Designing a minibinder for a bacterial cyclophilin-like domain

The target is a bacterial cyclophilin-like domain-containing protein, possibly just one domain of it.

Target sequence: MKINIRVRNEVVTATLIDSKTTQDFISLLPLTLTLEDHANTEKVSDLPRRLSTEDAPSGSDPAVGDIAYYAPWGNLAMYYNDFGYSNGLVILGKIDGDIEALNVPGSVEVTIELRSQ

Starting minibinder, 93 residues: SYEEPYNNMLKFFPQNGIPKEMYEKLMAKNMGSVNPDTPPEVILKAILGVWKDLKKYVEGLIKEAKDEGAKDDEKAFKKIKKDIDKEIKKLEQ

Predicted complex (target, then binder):
Amino acid sequence: MKINIRVRNEVVTATLIDSKTTQDFISLLPLTLTLEDHANTEKVSDLPRRLSTEDAPSGSDPAVGDIAYYAPWGNLAMYYNDFGYSNGLVILGKIDGDIEALNVPGSVEVTIELRSQ
Amino acid sequence: SYEEPYNNMLKFFPQNGIPKEMYEKLMAKNMGSVNPDTPPEVILKAILGVWKDLKKYVEGLIKEAKDEGAKDDEKAFKKIKKDIDKEIKKLEQ
């Protein structure tokens, strides 16, 4: 399952894993979000509602390029540096290719939409 | 330099499941007056303040877990407190 992430004048794709949490995330698309930096490791935004974490692992160690949902705070996260293990973090998928489009200073607006197969 | 301690502090909250409301409260209380002109030593003291207040919050969680007989929770919160104590010790050196 693939999504498009439109960042300014670029579009990057990401591949989502098959899970109940990702299906719930997809049900929110299309989304326009303002992403902000947290800890110089991730771009984050609140989601309009909480996602199901039924059958999700208790936590995850995100990798650079990962897209995740942090259940305790109800936010989407996209990682551009190492972060470390986080309780309540659910990996949704990974950005295809490089992440330089997301590695911009300050707040950035993105539009996320489902890519047809 | 305060950048590494600052980013480590920011990572700690989501890494350890600290509620968003508690994160926001502690940041507002201790870091609310910090700006680009704030001297580094003042910023480091504010960071230390966040850690000390977070320790008090976690000590409350340990007490609640003990009172309820929730041994797994008590063990988990004690580990979080130990990690907080390490960060405080680094900043006080």
């Amino acid at each position: 399952m693939k999504i498009n992430i439109r960042v300014r004048n670029e579009v990057v794709t990401a591949t989502l894993i098959d899970s109940k949490t990702t299906q719930d995330f997809i049900s929110l698309l299309p989304l326009t979000l303002t992403l902000e930096d947290h800890a110089n490791t991730e771009k984050v935004s609140d989601l309009p509602r909480r996602l199901s974490t039924e059958d999700a692992p208790s936590g995850s160690d995100p990798a650079v390029g990962d897209i995740a949902y942090y259940a305790p705070w109800g936010n989407l996260a996209m990682y551009y540096n190492d972060f470390g293990y986080s309780n309540g973090l659910v990996i949704l998928g990974k950005i295809d290719g490089d992440i330089e489009a997301l590695n911009v200073p300050g707040s950035v607006e993105v539009t996320i939409e489902l890519r047809s197969q | 330099s305060y950048e590494e301690p600052y980013n480590n502090m920011l990572k700690f909250f989501p890494q350890n499941g600290i509620p968003k409301e508690m994160y926001e409260k502690l940041m507002a209380k201790n870091m609310g007056s910090v700006n680009p002109d704030t001297p580094p030593e003042v910023i480091l003291k504010a960071i230390l303040g966040v850690w000390k207040d977070l320790k008090k919050y976690v000590e409350g969680l340990i007490k609640e877990a003990k009172d309820e007989g929730a041994k797994d929770d008590e063990k988990a919160f004690k580990k979080i407190k130990k990690d907080i104590d390490k960060e405080i010790k680094k900043l006080e050196q």

The target's site combines ring-bearing residues (His38, Tyr70, Trp73, Phe83), acids (Glu42, Asp46) and a loop running from Asp82 to Asn87. The binder meets it with its first two helices and the loop between them. Residues numbered 23 or lower here are the binder's, and all others are the target's. Every structure and every effect on binding comes from computation, not measurement.

1. What happens on changing lysine 11 to arginine and tyrosine 23 to leucine? In the first helix, Lys11 rests against the target's Phe83; in the second, Tyr23 meets His38 and Trp73.

Prediction: The variant comes out behind the starting design. It cannot be placed reliably on the target, and neither edit can be blamed alone.

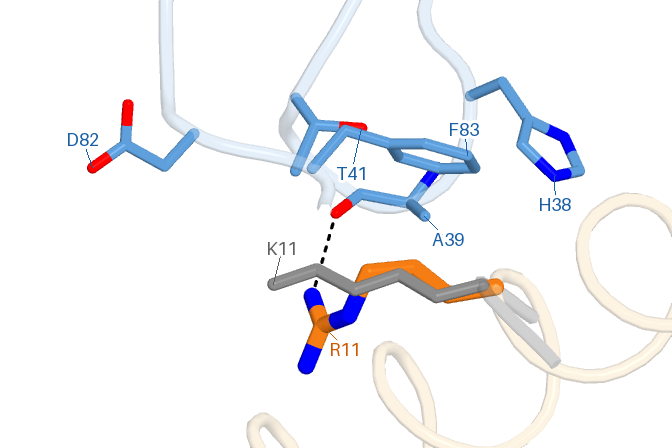
Lysine 11 to arginine near Ala39 and Phe83, with the old side chain gray, the new one orange and target residues blue. The close-ups each come from a single predicted structure, whose polar contacts are dashed; the text follows the consensus of the predictions, so the two can differ.

2. How about proline 14 to arginine with glutamine 15 to leucine, both in the first helix? Pro14 touches the target's Tyr70, Trp73 and Phe83, while Gln15 hydrogen-bonds to Phe83's backbone.

Prediction: The pair is expected to enhance affinity greatly, and both edits are carried forward. Arg14 keeps proline's contacts and adds His38 packing, a salt bridge with Glu42, a hydrogen bond to Asn75 and a backbone bond to Ser86. Leu15 lies against Phe83 and Gly84 and bonds backbone to backbone with Asn87. This variant cannot divide the credit.

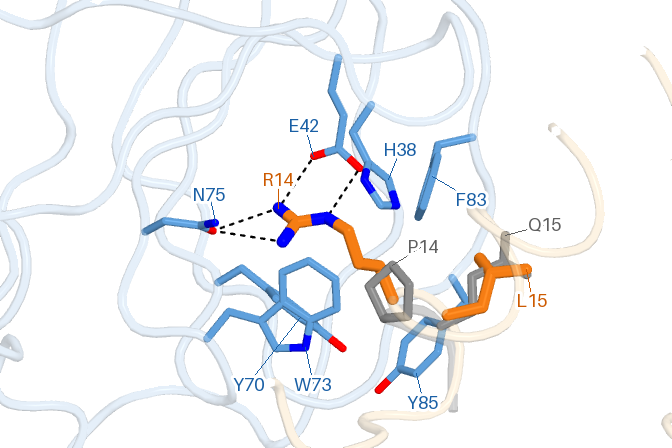
Proline 14 to arginine and glutamine 15 to leucine, with target Glu42, Tyr70 and Phe83.

3. What does tyrosine 23 to leucine do alone? The tyrosine lies against the target's His38 and Trp73.

Prediction: It is computed to be strongly unfavorable. Leucine only grazes those rings, and backbone bonds from Arg14 to Ser86 and Gly17 to Tyr70 disappear. Tyrosine's longer reach probably helps seat the binder.

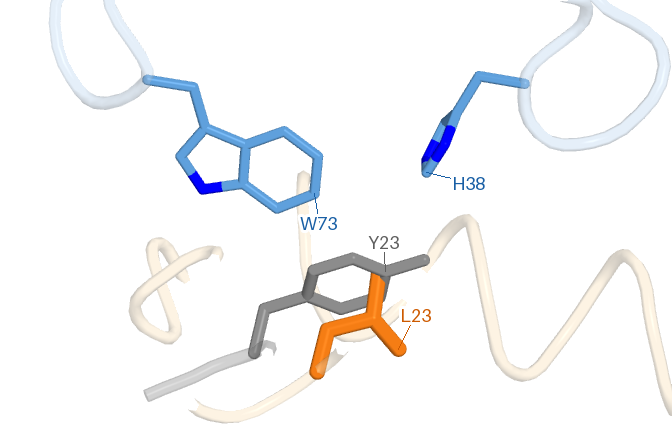
Tyrosine 23 to leucine beside target His38 and Trp73.

4. What follows from arginine 14 to tyrosine with isoleucine 18 to valine? Arg14 pairs with the target's Glu42, and the backbone of Ile18, in the loop, bonds to Trp73.

Prediction: This variant falls far behind the best design so far, with no dependable binding arrangement. Losing the charge pair may contribute, but the edits are not separated.

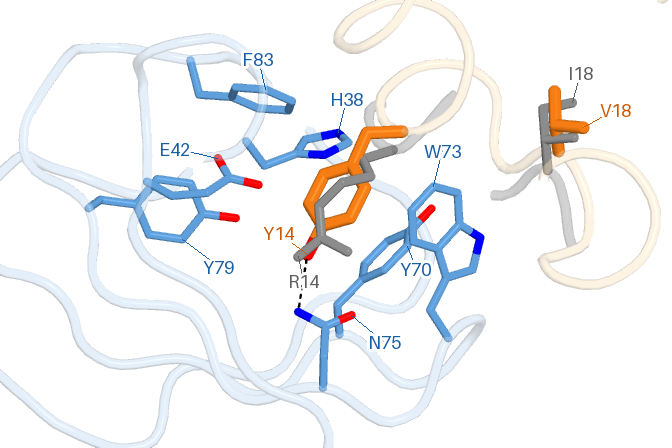
Arginine 14 to tyrosine and isoleucine 18 to valine, near target Glu42, Tyr70 and Trp73.

5. How does phenylalanine 13 to leucine fare? This first-helix residue only brushes the target's Tyr70 and Trp73.

Prediction: The edit is expected to reduce affinity. Leu13 skims Trp73 alone, and Ser86 gains contact with Leu15 but loses its bond to Arg14's backbone. Even a peripheral residue may influence how the helix sits.

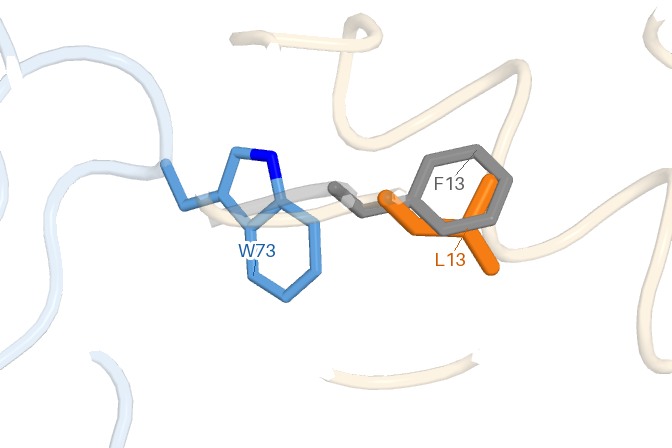
Phenylalanine 13 to leucine next to target Trp73.

6. What about glycine 17 to tryptophan with tyrosine 23 to valine? Gly17, in the loop, bonds through its backbone to the target's Tyr70, and Tyr23 meets His38 and Trp73.

Prediction: Together they are computed to be very unfavorable, and the binder's placement becomes uncertain. Crowding at the loop, lost ring packing or both could be responsible.

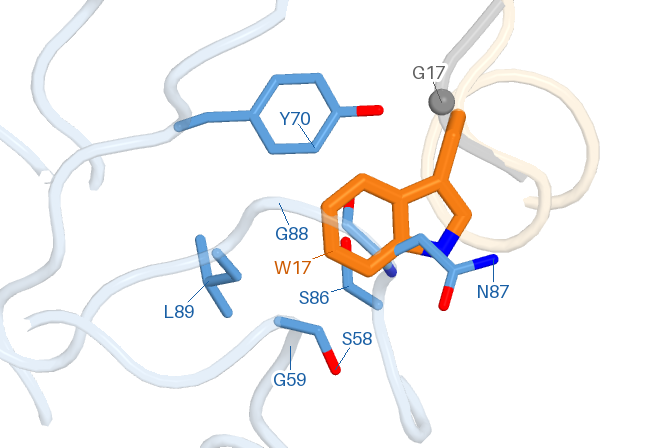
Glycine 17 to tryptophan, superimposed on the earlier design's pose, near target Tyr70, Ser86 and Asn87.

7. What comes of lysine 20 to arginine? From the second helix, Lys20 forms a salt bridge with the target's Asp46 and leans on Trp73.

Prediction: Arginine comes out ahead and is kept. It has the same partners, while Arg14 gains contact with Val44. Its flat, polar tip may suit the space beside Trp73, though the contacts do not settle this.

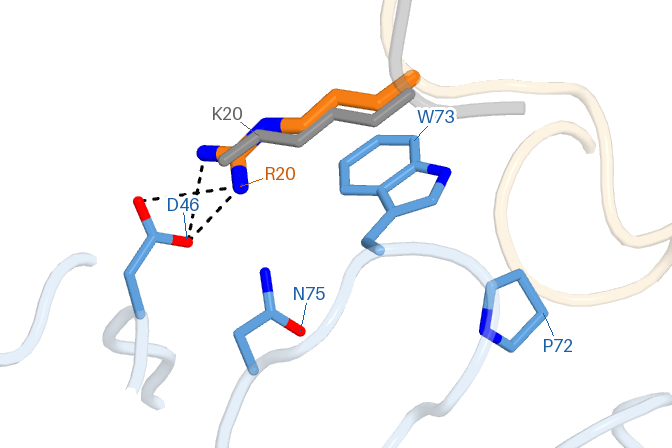
Lysine 20 to arginine with target Asp46 and Trp73.

8. How does arginine 20 to tyrosine compare? The arginine engages the target's Asp46 and Trp73.

Prediction: Reduced affinity is expected. Tyr20 still touches Trp73, but the salt bridge goes, as does Arg14's contact with Val44. A bulky, rigid ring may fit here less well than a flexible chain.

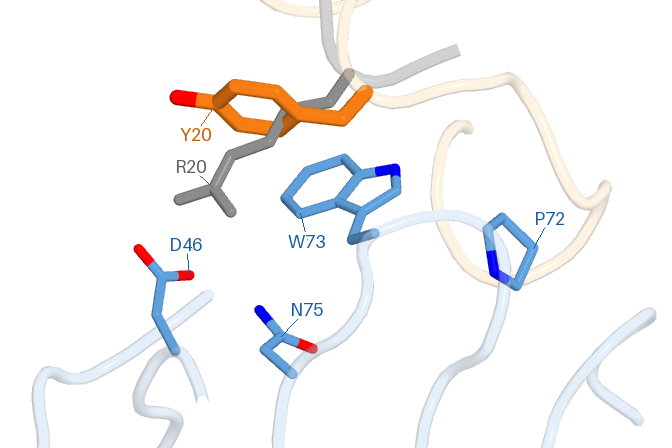
Arginine 20 to tyrosine near target Asp46, Pro72 and Trp73.

9. What results from asparagine 16 to glutamate with arginine 20 to glycine? Asn16, in the loop, scarcely reaches the target's Asn87, while Arg20 contacts Asp46 and Trp73.

Prediction: The variant comes out far behind, without a convincing complex. Added negative charge near an acidic site could hurt, as could a helix-loosening glycine with no side chain to offer Trp73.

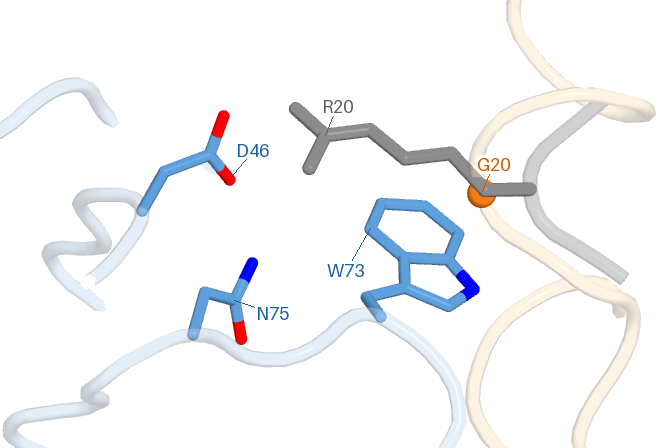
Arginine 20 to glycine beside target Asp46 and Trp73.

10. What does lysine 11 to phenylalanine do? Lys11 now touches the target's Ala39, Thr41 and Phe83, and hydrogen-bonds to Phe83's backbone.

Prediction: The edit is expected to reduce affinity sharply, and no reliable placement emerges. Phenylalanine's side chain donates no hydrogen bond and may be too broad for this spot.

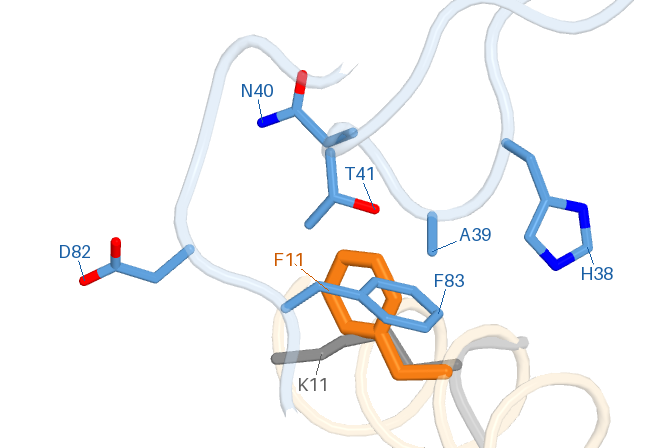
Lysine 11 to phenylalanine, overlaid on the earlier pose, near target Ala39, Thr41 and Phe83.

11. How about arginine 14 to glutamate with asparagine 16 to histidine? Arg14 bridges to the target's Glu42, and Asn16 lightly touches Asn87.

Prediction: This pair is computed to be highly unfavorable, leaving the binding geometry unresolved. Glu14 would plausibly repel Glu42, although the histidine's share is unknown.

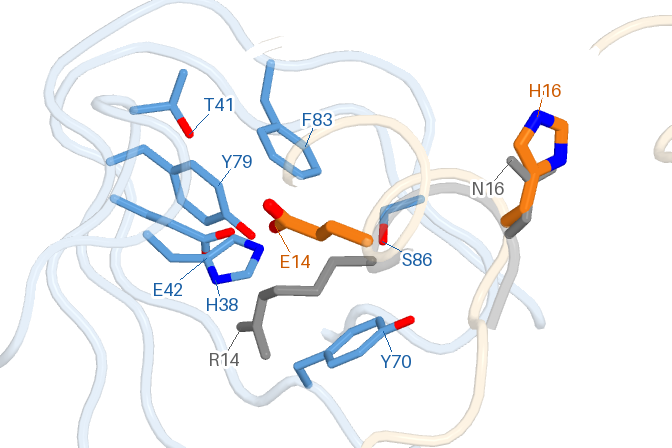
Arginine 14 to glutamate and asparagine 16 to histidine, overlaid on the earlier pose, near target Glu42 and Ser86.

12. What happens with arginine 14 to valine and arginine 20 to tyrosine? These arginines pair with the target's Glu42 and Asp46, respectively.

Prediction: The combination lands far behind and has no trustworthy pose. Tyr20 alone costs less, suggesting that valine adds to the loss.

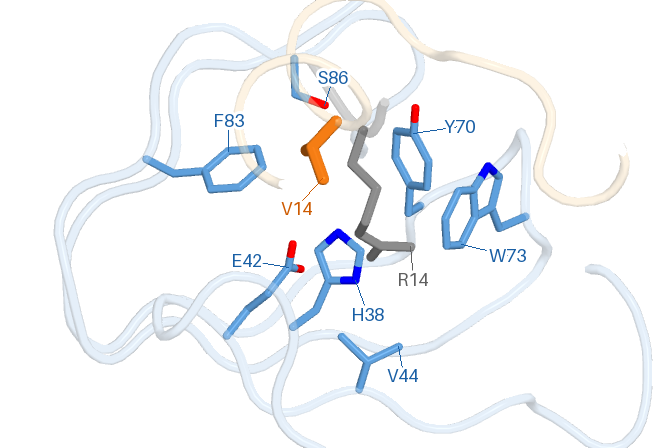
Arginine 14 to valine, overlaid on the earlier pose, near target Glu42, Val44 and Tyr70.

13. How does arginine 14 to serine fare? The arginine reaches past the target's rings to Glu42 and Asn75.

Prediction: A large reduction in affinity is expected. Ser14 keeps the backbone bonds to Tyr70 and Ser86 and hydrogen-bonds to His38, but seems too short to reach Glu42 or Asn75.

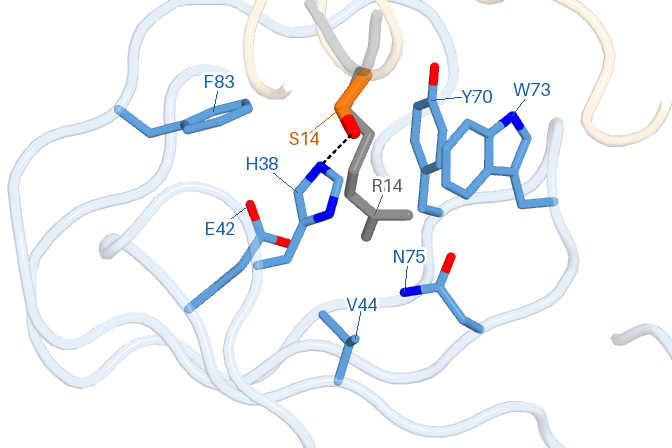
Arginine 14 to serine among target His38, Glu42 and Asn75.

14. What about arginine 14 to methionine? Besides its polar bonds, Arg14 nestles among the target's His38, Tyr70, Trp73 and Phe83.

Prediction: Methionine is computed to be strongly unfavorable. It touches those same rings but loses Glu42, Val44, Asn75 and Ser86, and Leu15's bond to Asn87 goes too. Hydrophobic packing apparently cannot replace the polar network.

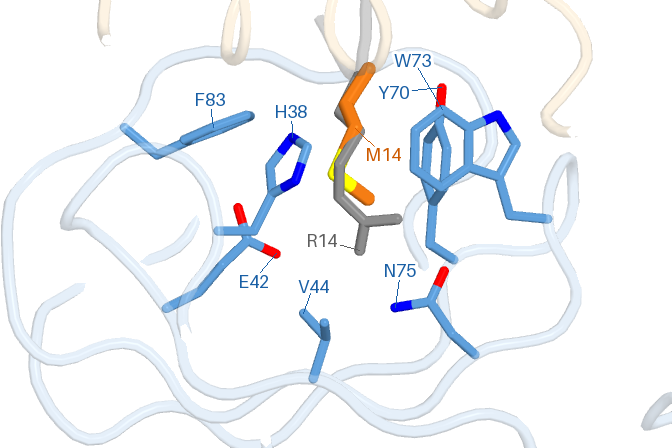
Arginine 14 to methionine among target Glu42, Tyr70, Trp73 and Phe83.

15. What follows from arginine 20 to glutamine? Arg20 rests on the target's Trp73 and pairs with Asp46.

Prediction: The two designs come out about level, and arginine stays. Gln20 retains Trp73 without the salt bridge, so that charge pair appears dispensable.

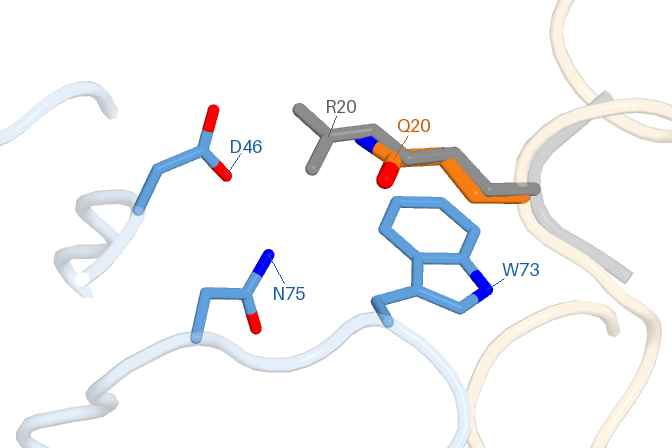
Arginine 20 to glutamine with target Asp46 and Trp73.

16. What does arginine 14 to valine do alone? Arg14's partners include the target's Glu42, Asn75 and surrounding rings.

Prediction: Valine comes out far behind. It keeps the ring contacts and the backbone bond to Tyr70, but Lys11 loses Ala39 and Leu15 loses Asn87. As with methionine, the missing polar tip is the likely cause.

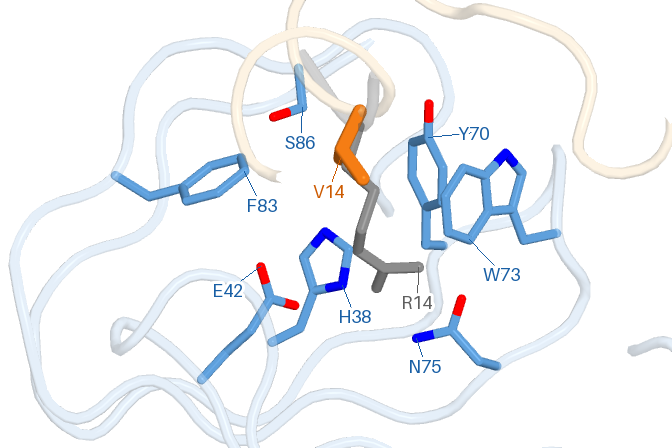
Arginine 14 to valine near target His38, Glu42 and Tyr70.

17. How does leucine 15 to glutamine compare? Leu15 lies against the target's Phe83 and Gly84, with a backbone bond to Asn87.

Prediction: The edit is computed to be strongly favorable and is carried forward. Gln15, the starting residue, regains its hydrogen bond to Phe83's backbone, touches Phe83 and Ser86, and keeps the Asn87 bond. An amide probably suits this loop's available backbone better than a hydrocarbon, implying that Arg14 drives the gain in variant 2.

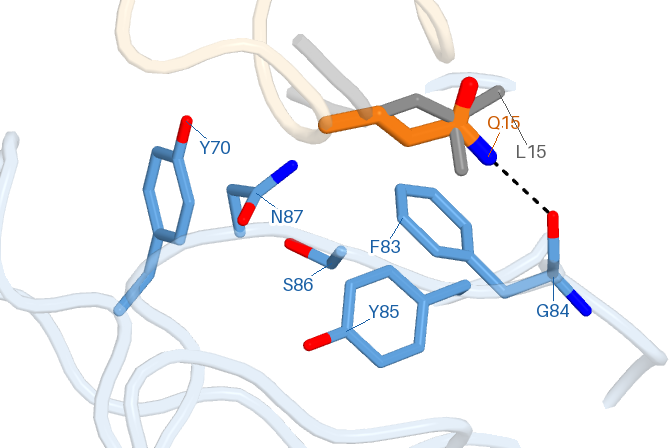
Leucine 15 to glutamine along target Phe83, Ser86 and Asn87.

18. With Gln15 present, what comes of arginine 14 to proline? Arg14 still bonds to the target's Glu42 and Asn75.

Prediction: Proline is expected to reduce affinity greatly. It touches Tyr70, Trp73 and Phe83 but makes neither bond, while Gln15 loses Ser86 and Gly17 loses Tyr70. Arginine thus seems to support its neighbors' contacts as well.

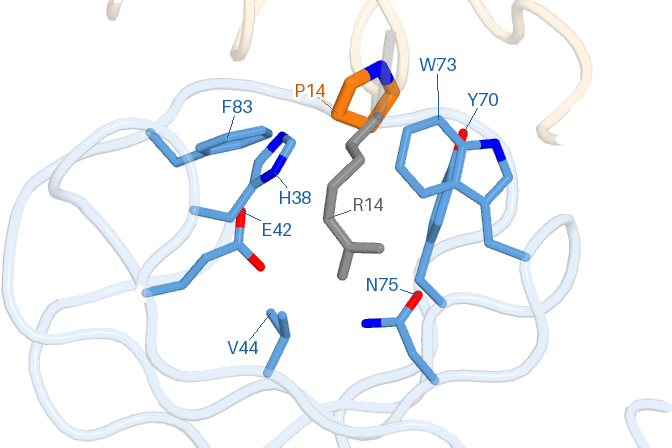
Arginine 14 to proline among target Glu42, Tyr70 and Trp73.

19. How does arginine 14 to serine fare alongside Gln15? The arginine contacts the target's His38, Glu42 and Asn75, among others.

Prediction: Serine falls far behind the best design so far, this time with no reliable placement. Glutamine apparently cannot compensate for the missing arginine.

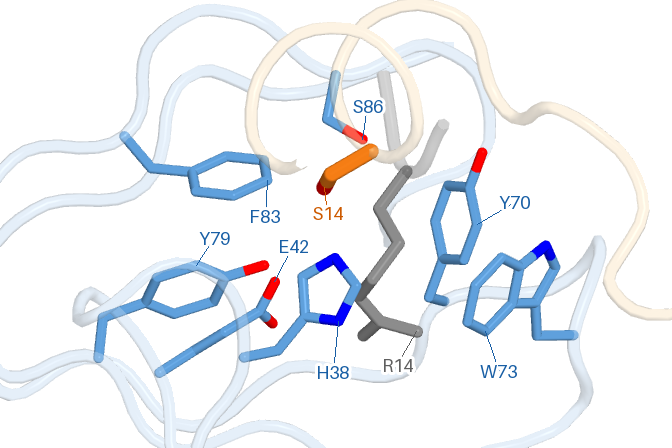
Arginine 14 to serine, overlaid on the earlier pose, near target His38, Glu42 and Tyr70.

The overall best is variant 17, which differs from the start by proline 14 to arginine and lysine 20 to arginine. It comes out far ahead of the start in the prediction, with a confidently modelled interface.

Final sequence: SYEEPYNNMLKFFRQNGIPREMYEKLMAKNMGSVNPDTPPEVILKAILGVWKDLKKYVEGLIKEAKDEGAKDDEKAFKKIKKDIDKEIKKLEQ

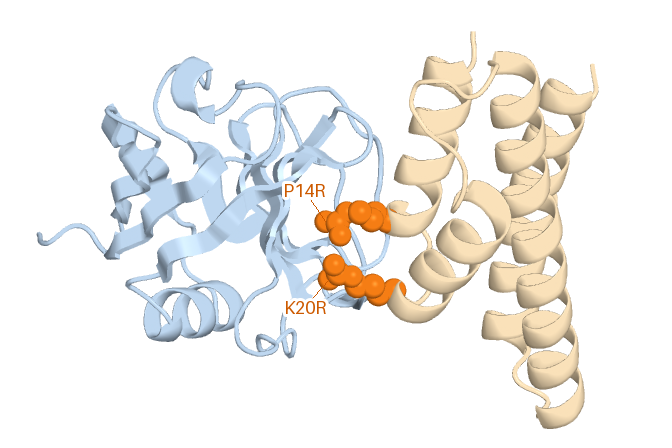
The final complex, with the target pale blue, the binder pale orange and side chains that differ from the start as orange spheres.

Above all, the predictions favor arginine at binder position 14, long enough to pass the target's rings and bond with Glu42 and Asn75. They also favor glutamine at 15 for Phe83's backbone, tyrosine at 23 against His38 and Trp73, and arginine or glutamine at 20 beside Trp73. Lys11 and Phe13 are best retained. In the model, Asn7 and Leu10 add packing against Ala39, and the backbones of Leu10, Gly17 and Ile18 bond to His38, Tyr70 and Trp73, respectively.

The predictions argue against short or nonpolar residues at 14, leucine at 13, 15 or 23, phenylalanine at 11 and tyrosine at 20. Loop positions 16 to 18 change only in paired edits, so their own side-chain preferences remain open.